# A minibinder against a bacterial DUF4313 domain-containing protein

The starting design was a 65-residue minibinder that sat across a helix of a bacterial DUF4313 domain-containing protein.

Target: MIPTWIIHFIPCGQVSYHTHGLNAYGSLELELNLPLEPNQGSVFINLIANEIAEKGKRYRSGDREDDVFNLPVYLYETTPIQPSGSNDRVLRILFCDPAGRYPWEPECEGMYSRQLNVLEKKEMATLLHTRKNGDFHSGPN

Starting binder: MSERKQRRLERALASSPNLLEELQEKGYIEVDYDEEDPDDFTIKINKDDEKFIKALKFVAGFIKD

Binder helices 1 and 3 lay against target residues between Q40 and K55. On one side, binder residues 15–18 met the target's T4–I7 stretch; on the other, the binder's tail followed the D66–N70 loop. All structures and binding effects here were computed, not measured.

Each candidate carried binder mutations made in the current lead, the best design so far, and was compared with it.

## The helical face and the tail

F58K replaced a helix 3 ring that rested on target Q40. Checked in silico, it looked like a large downgrade. No reliable binding arrangement emerged, so lost nonpolar packing was only a possible explanation.

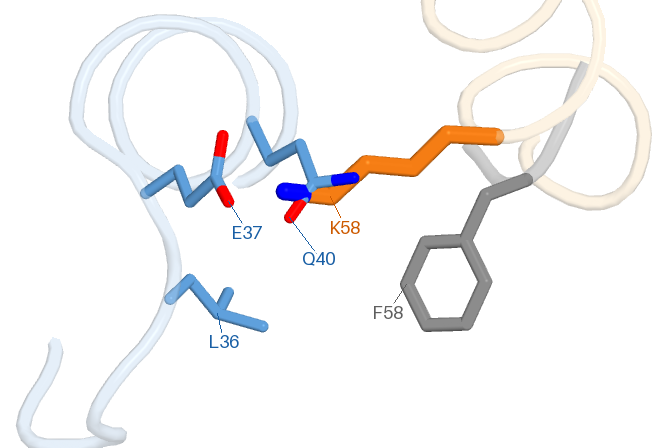
F58K near target L36, E37 and Q40, with the old side chain gray, the new one orange and target residues blue. Throughout, dashed lines are the polar contacts of just the one model drawn; the text counts only contacts that most of the models share.

L9Y changed a helix 1 leucine that grazed target V43. With this mutation, predicted binding went down sharply. The binder could not be placed with confidence, perhaps because tyrosine was too bulky there.

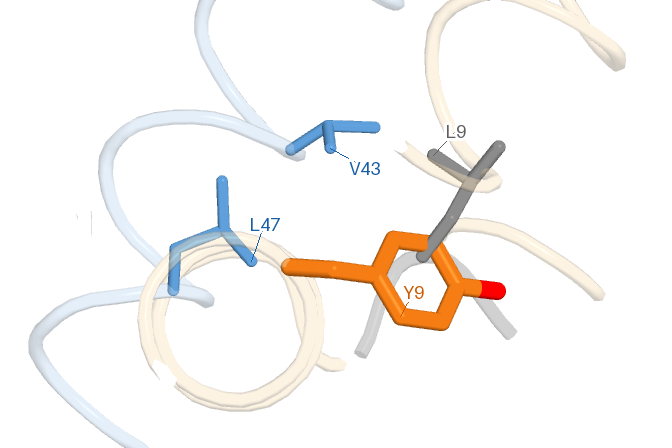
L9Y beside target V43 and L47.

K64P altered a tail residue that lay against target D67 and F69 and hydrogen-bonded to the backbones of D66 and V68. It greatly weakened modelled binding, leaving the complex uncertain. Proline lacks a backbone NH and restricts the chain, which probably disrupted the backbone pairing with V68.

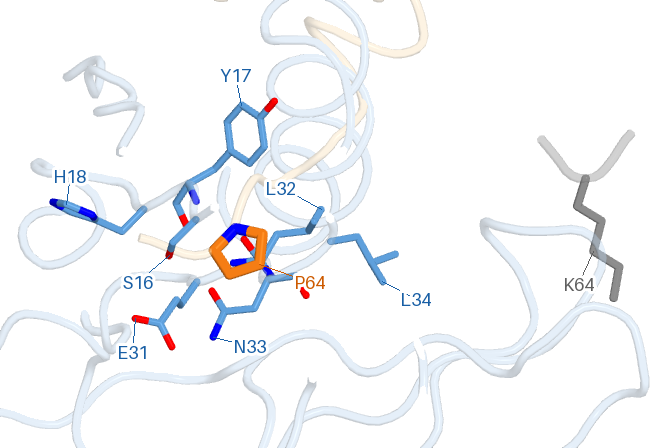
K64P with target S16, Y17, H18 and E31–L34.

L13Y+S16Y+I63L changed three sites: L13 brushed target V43, S16 sat against W5 and I7, and I63 touched L47. In silico, this looked like a severe downgrade, with no dependable placement. Either tyrosine might have crowded the interface, but this candidate could not separate their effects.

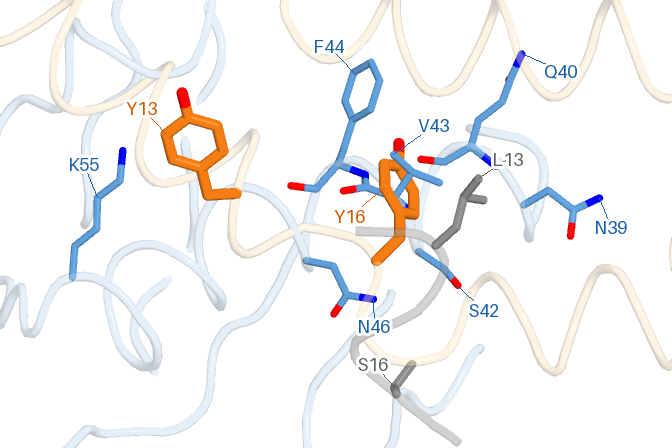
S16Y and L13Y with target residues including S42, V43 and N46.

## Around the start of the target helix

L19A shortened a helix 2 side chain that leaned on target S42. Predicted binding went down. Alanine only skimmed S42, and although binder L13 and F52 gained contacts with target V43 and N39, respectively, these apparently did not replace the missing bulk.

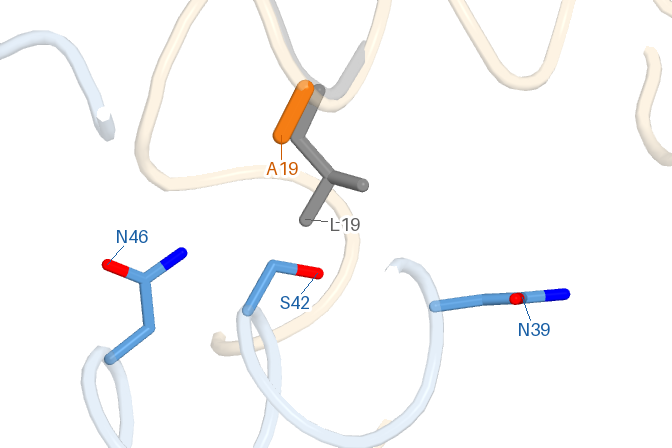
L19A near target N39, S42 and N46.

A55I+F58K changed two helix 3 residues that both rested on target Q40. The pair strengthened predicted binding and became the current lead. I55 lightly touched target E37 and Q40, and K58 grazed Q40, contacts too slight to explain the gain. Since F58K alone had fared badly, A55I made the difference in that background.

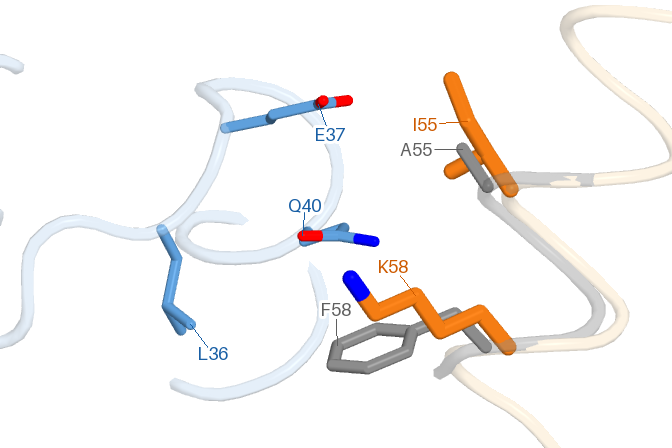
A55I+F58K beside target L36, E37 and Q40.

## The tail and helix 1

I63L swapped the tail isoleucine on target L47 for its isomer. Checked in silico, it looked like a wash and was not kept. L63 held L47 and added target F69 and a backbone hydrogen bond to N70, but binder V59 lost V43 and binder K64 lost F69. These changes seemingly cancelled, making the tyrosines the likelier problem in L13Y+S16Y+I63L.

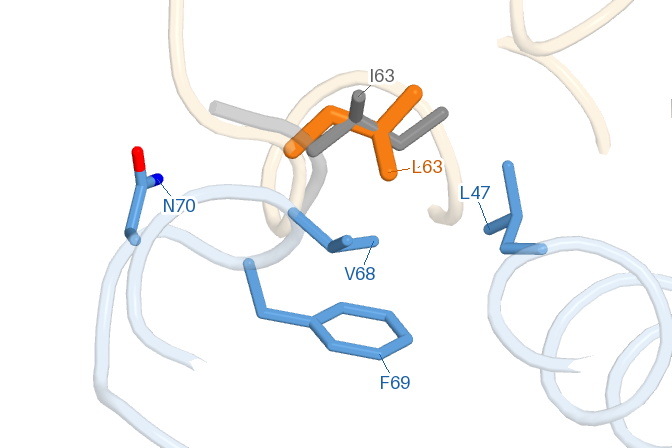
I63L among target L47, V68, F69 and N70.

S15I replaced a helix 1 serine that nestled against target W5 and N46 and hydrogen-bonded to N50. Expected binding fell steeply, and no trustworthy complex formed. A branched side chain without a hydroxyl probably suited this polar spot poorly.

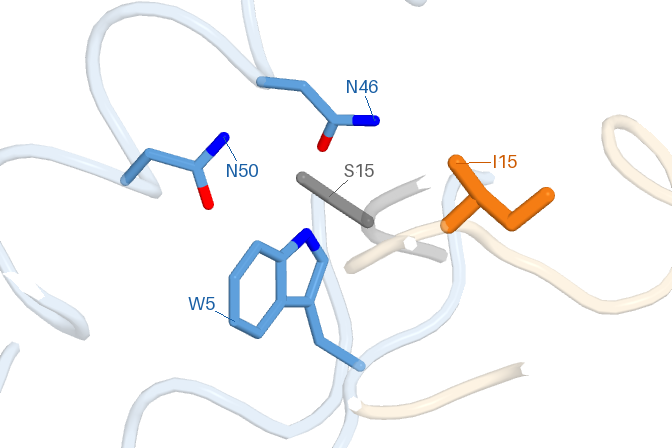
S15I beside target W5, N46 and N50.

A12L+L13P+F62D altered helices 1 and 3. A12 contacted target N46 and L47, L13 grazed V43, and F62 covered F44 while pairing its backbone with N70. The combination greatly weakened computed binding, leaving the binder's position unresolved. Crowding at 12, a helix-breaking proline and a charge against F44 were all plausible causes.

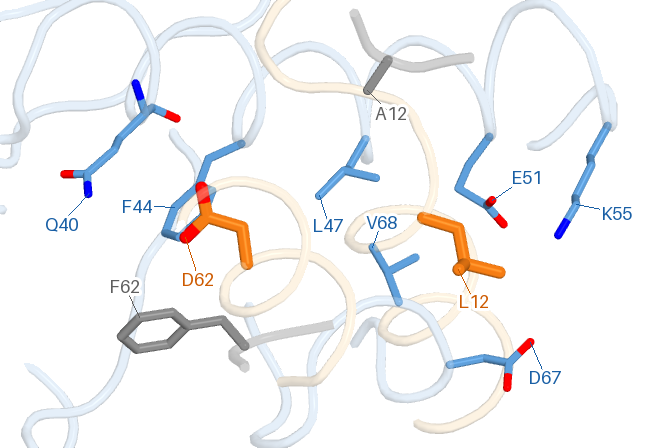
A12L and F62D with target residues including Q40, F44 and L47.

R8A+R11G removed two helix 1 arginines. R8 formed salt bridges with target E51 and D67 and touched L47 and V68, while R11 paired with E54. In silico, this looked like a major downgrade, without a convincing bound arrangement. Lost charge pairing or a helix loosened by glycine could have been responsible.

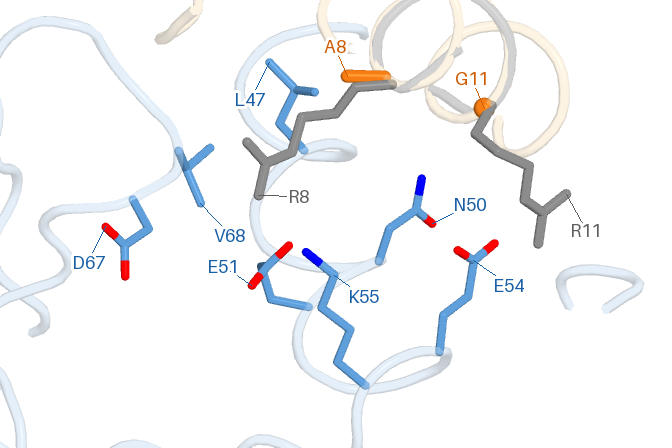
R8A+R11G with target residues including E51, E54 and D67.

## Helix 2 and its neighbours

L19F put a ring in place of the leucine on target S42. Predicted binding went up, and this candidate became the current lead. F19 reached target N39, S42 and V43, and binder F52 also settled against N39. Together with L19A, this suggested that the site rewarded a larger nonpolar surface.

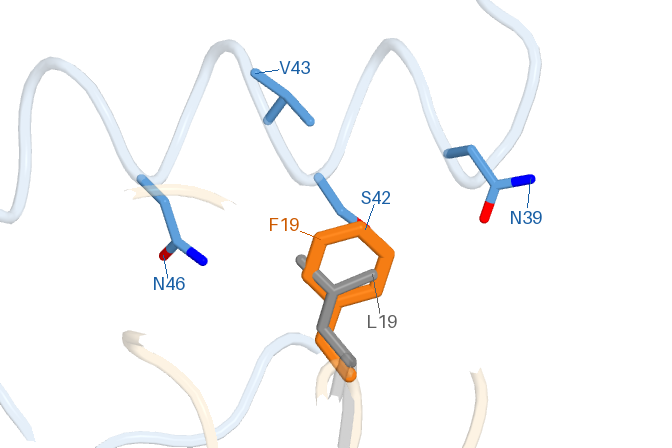
L19F with target N39, S42, V43 and N46.

S16A+I55K changed a loop serine that hydrogen-bonded to target W5 and N46, and an isoleucine that skimmed E37, N39 and Q40. The pair sharply weakened modelled binding, and no clear placement remained. Alanine could not supply the hydroxyl, and lysine displaced a previously helpful isoleucine; either might have mattered.

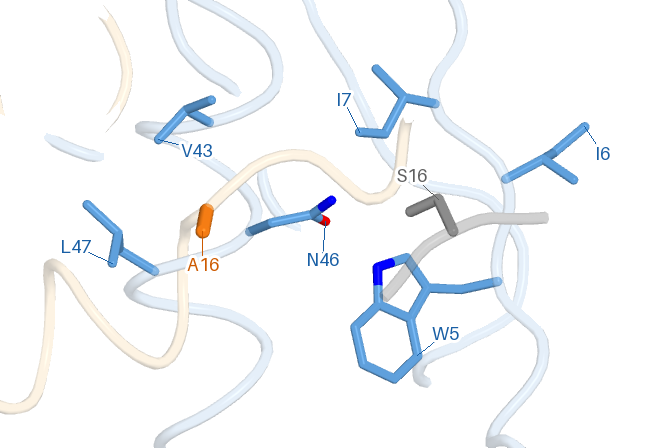
S16A with target residues including W5, I7 and N46.

F19L+F62V removed two rings, one spanning target N39, S42 and V43, the other on F44. Checked in silico, it looked like a downgrade. L19 kept only S42, while V62 retained F44 and the backbone bond to N70. Binder A12 and V59 also lost V43, and F52 lost N39. Undoing L19F probably contributed, leaving valine's own effect unknown.

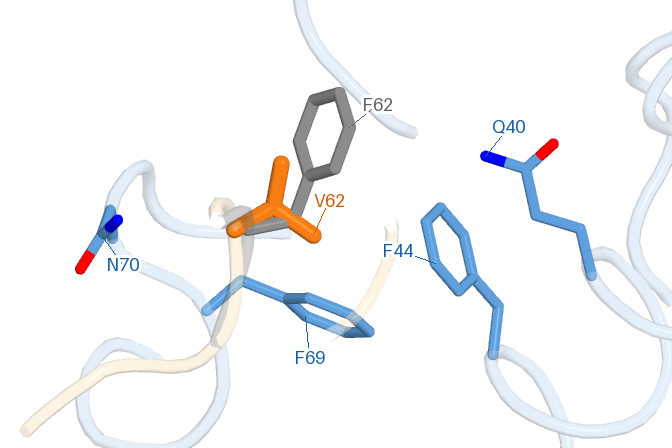
F62V near target Q40, F44, F69 and N70.

## The tail and helix 3

K64P was tried in the current lead, where K64 still lay along target D66–F69. Predicted binding dropped steeply, with no credible complex. Seeing this in both backgrounds supported the inference that the tail needed its backbone pairing with target V68.

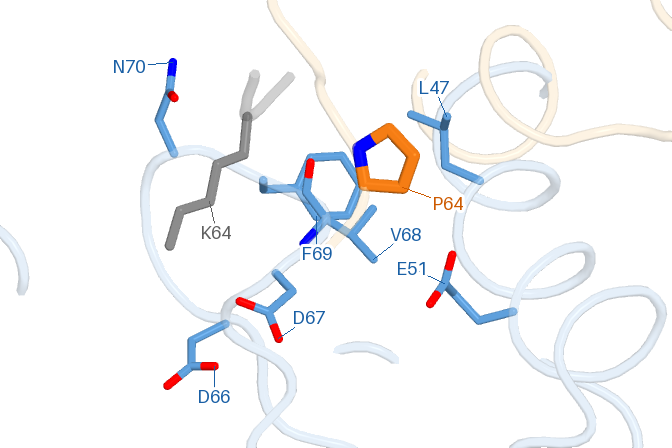
K64P with target L47, E51 and D66–N70.

K58L replaced the helix 3 lysine that brushed target Q40. It strengthened predicted binding and was carried forward. L58 also only brushed Q40, but binder I55 now rested more fully on E37. Leucine restored the nonpolar character lost in F58K and may have helped seat the helix, although lysine had been tolerated alongside I55.

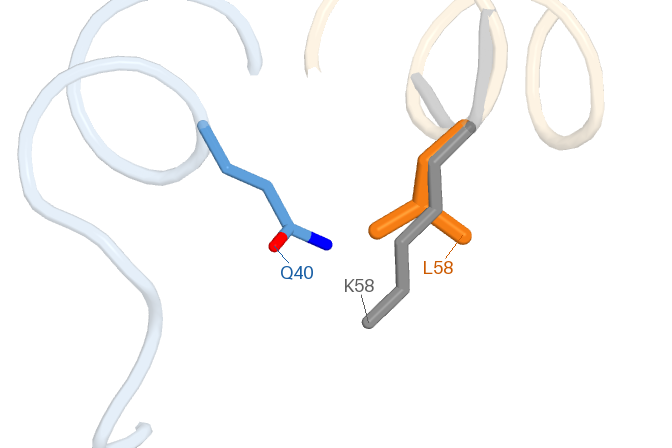
K58L beside target Q40.

R8L+D48K+V59I changed an arginine salt-bridged to target E51 and D67, a loop aspartate without lasting target contact, and a valine on Q40, V43 and F44. In silico, it looked like an upgrade and became the current lead. L8 merely grazed target L47, E51 and K55, K48 made no steady contact, and I59 kept valine's partners. Binder K64 gained a salt bridge to D67, while binder R4 traded its own for a hydrogen bond to that residue's backbone. Fuller packing at 59 or less repulsion from target K55 might have helped, but no mutation was isolated.

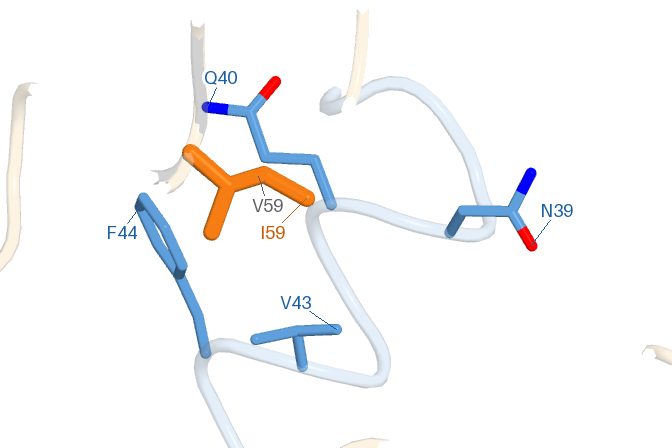
V59I with target N39, Q40, V43 and F44.

## The target strand

N18L+F52M altered a helix 2 asparagine that touched target I6 and hydrogen-bonded to the I7 backbone, plus the helix 3 ring on N39. Computed binding went far down, and the binder's placement became unreliable. Leucine's side chain could not make that hydrogen bond, though losing the ring might also have mattered.

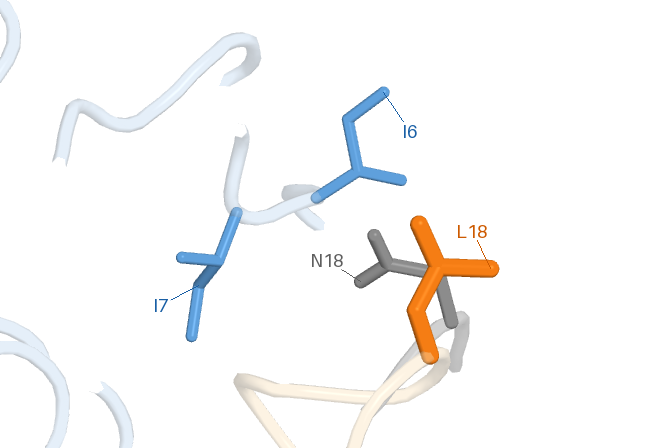
N18L beside target I6 and I7.

N18L+Y28F paired the same mutation at target I6 and I7 with a change to a loop tyrosine that skimmed N39. It greatly weakened predicted binding, giving no well-defined complex. N18L was the common suspect in these candidates, but it was never tested alone.

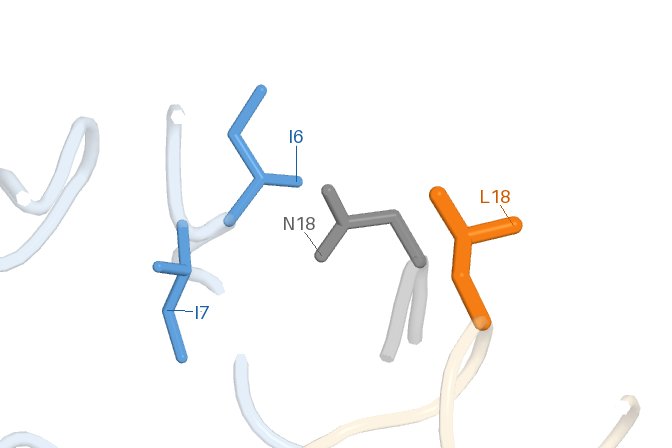
N18L with target I6 and I7.

## What the target wanted

The best design carried R8L+L19F+D48K+A55I+F58L+V59I. It was predicted to bind far better than the start, with a confidently modelled interface.

Final binder: MSERKQRLLERALASSPNFLEELQEKGYIEVDYDEEDPDDFTIKINKKDEKFIKILKLIAGFIKD

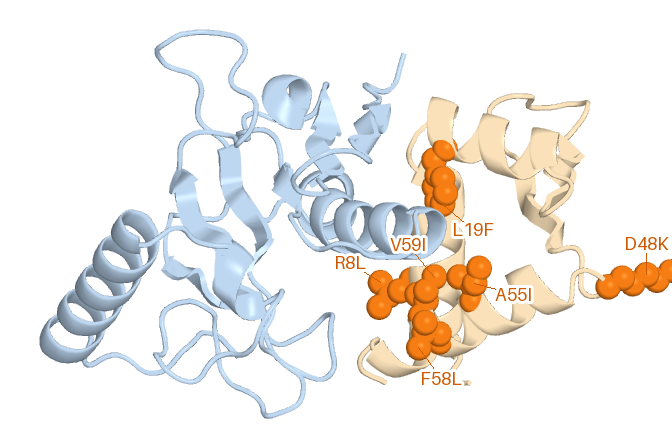
The final complex, with the target pale blue, the binder pale orange and side chains differing from the start as orange spheres.

The predictions favored nonpolar coverage around the start of the target helix: phenylalanine at binder position 19 over N39, S42 and V43, isoleucine at 55 beside E37, and leucine at 58. Binder F52, I59, F62 and I63 continued that surface from target N39 to L47, with leucine about equally acceptable at 63.

Near the target strand, they favored keeping small or polar binder residues: A12 against N46, S15 and S16 bonding to N50 and N46, and N18 bonding to the I7 backbone. Of these, only S15 was changed alone. Binder R11 kept its salt bridge with target E54, whereas R8 was replaceable in combination, and K64 held the tail against D66–F69.

The predictions argued against proline at 64, isoleucine at 15 and a smaller side chain at 19. Less certainly, they also disfavored tyrosine-sized bulk along the face containing 9, 13 and 16, and the loss of hydrogen-bonding side chains at 16 and 18.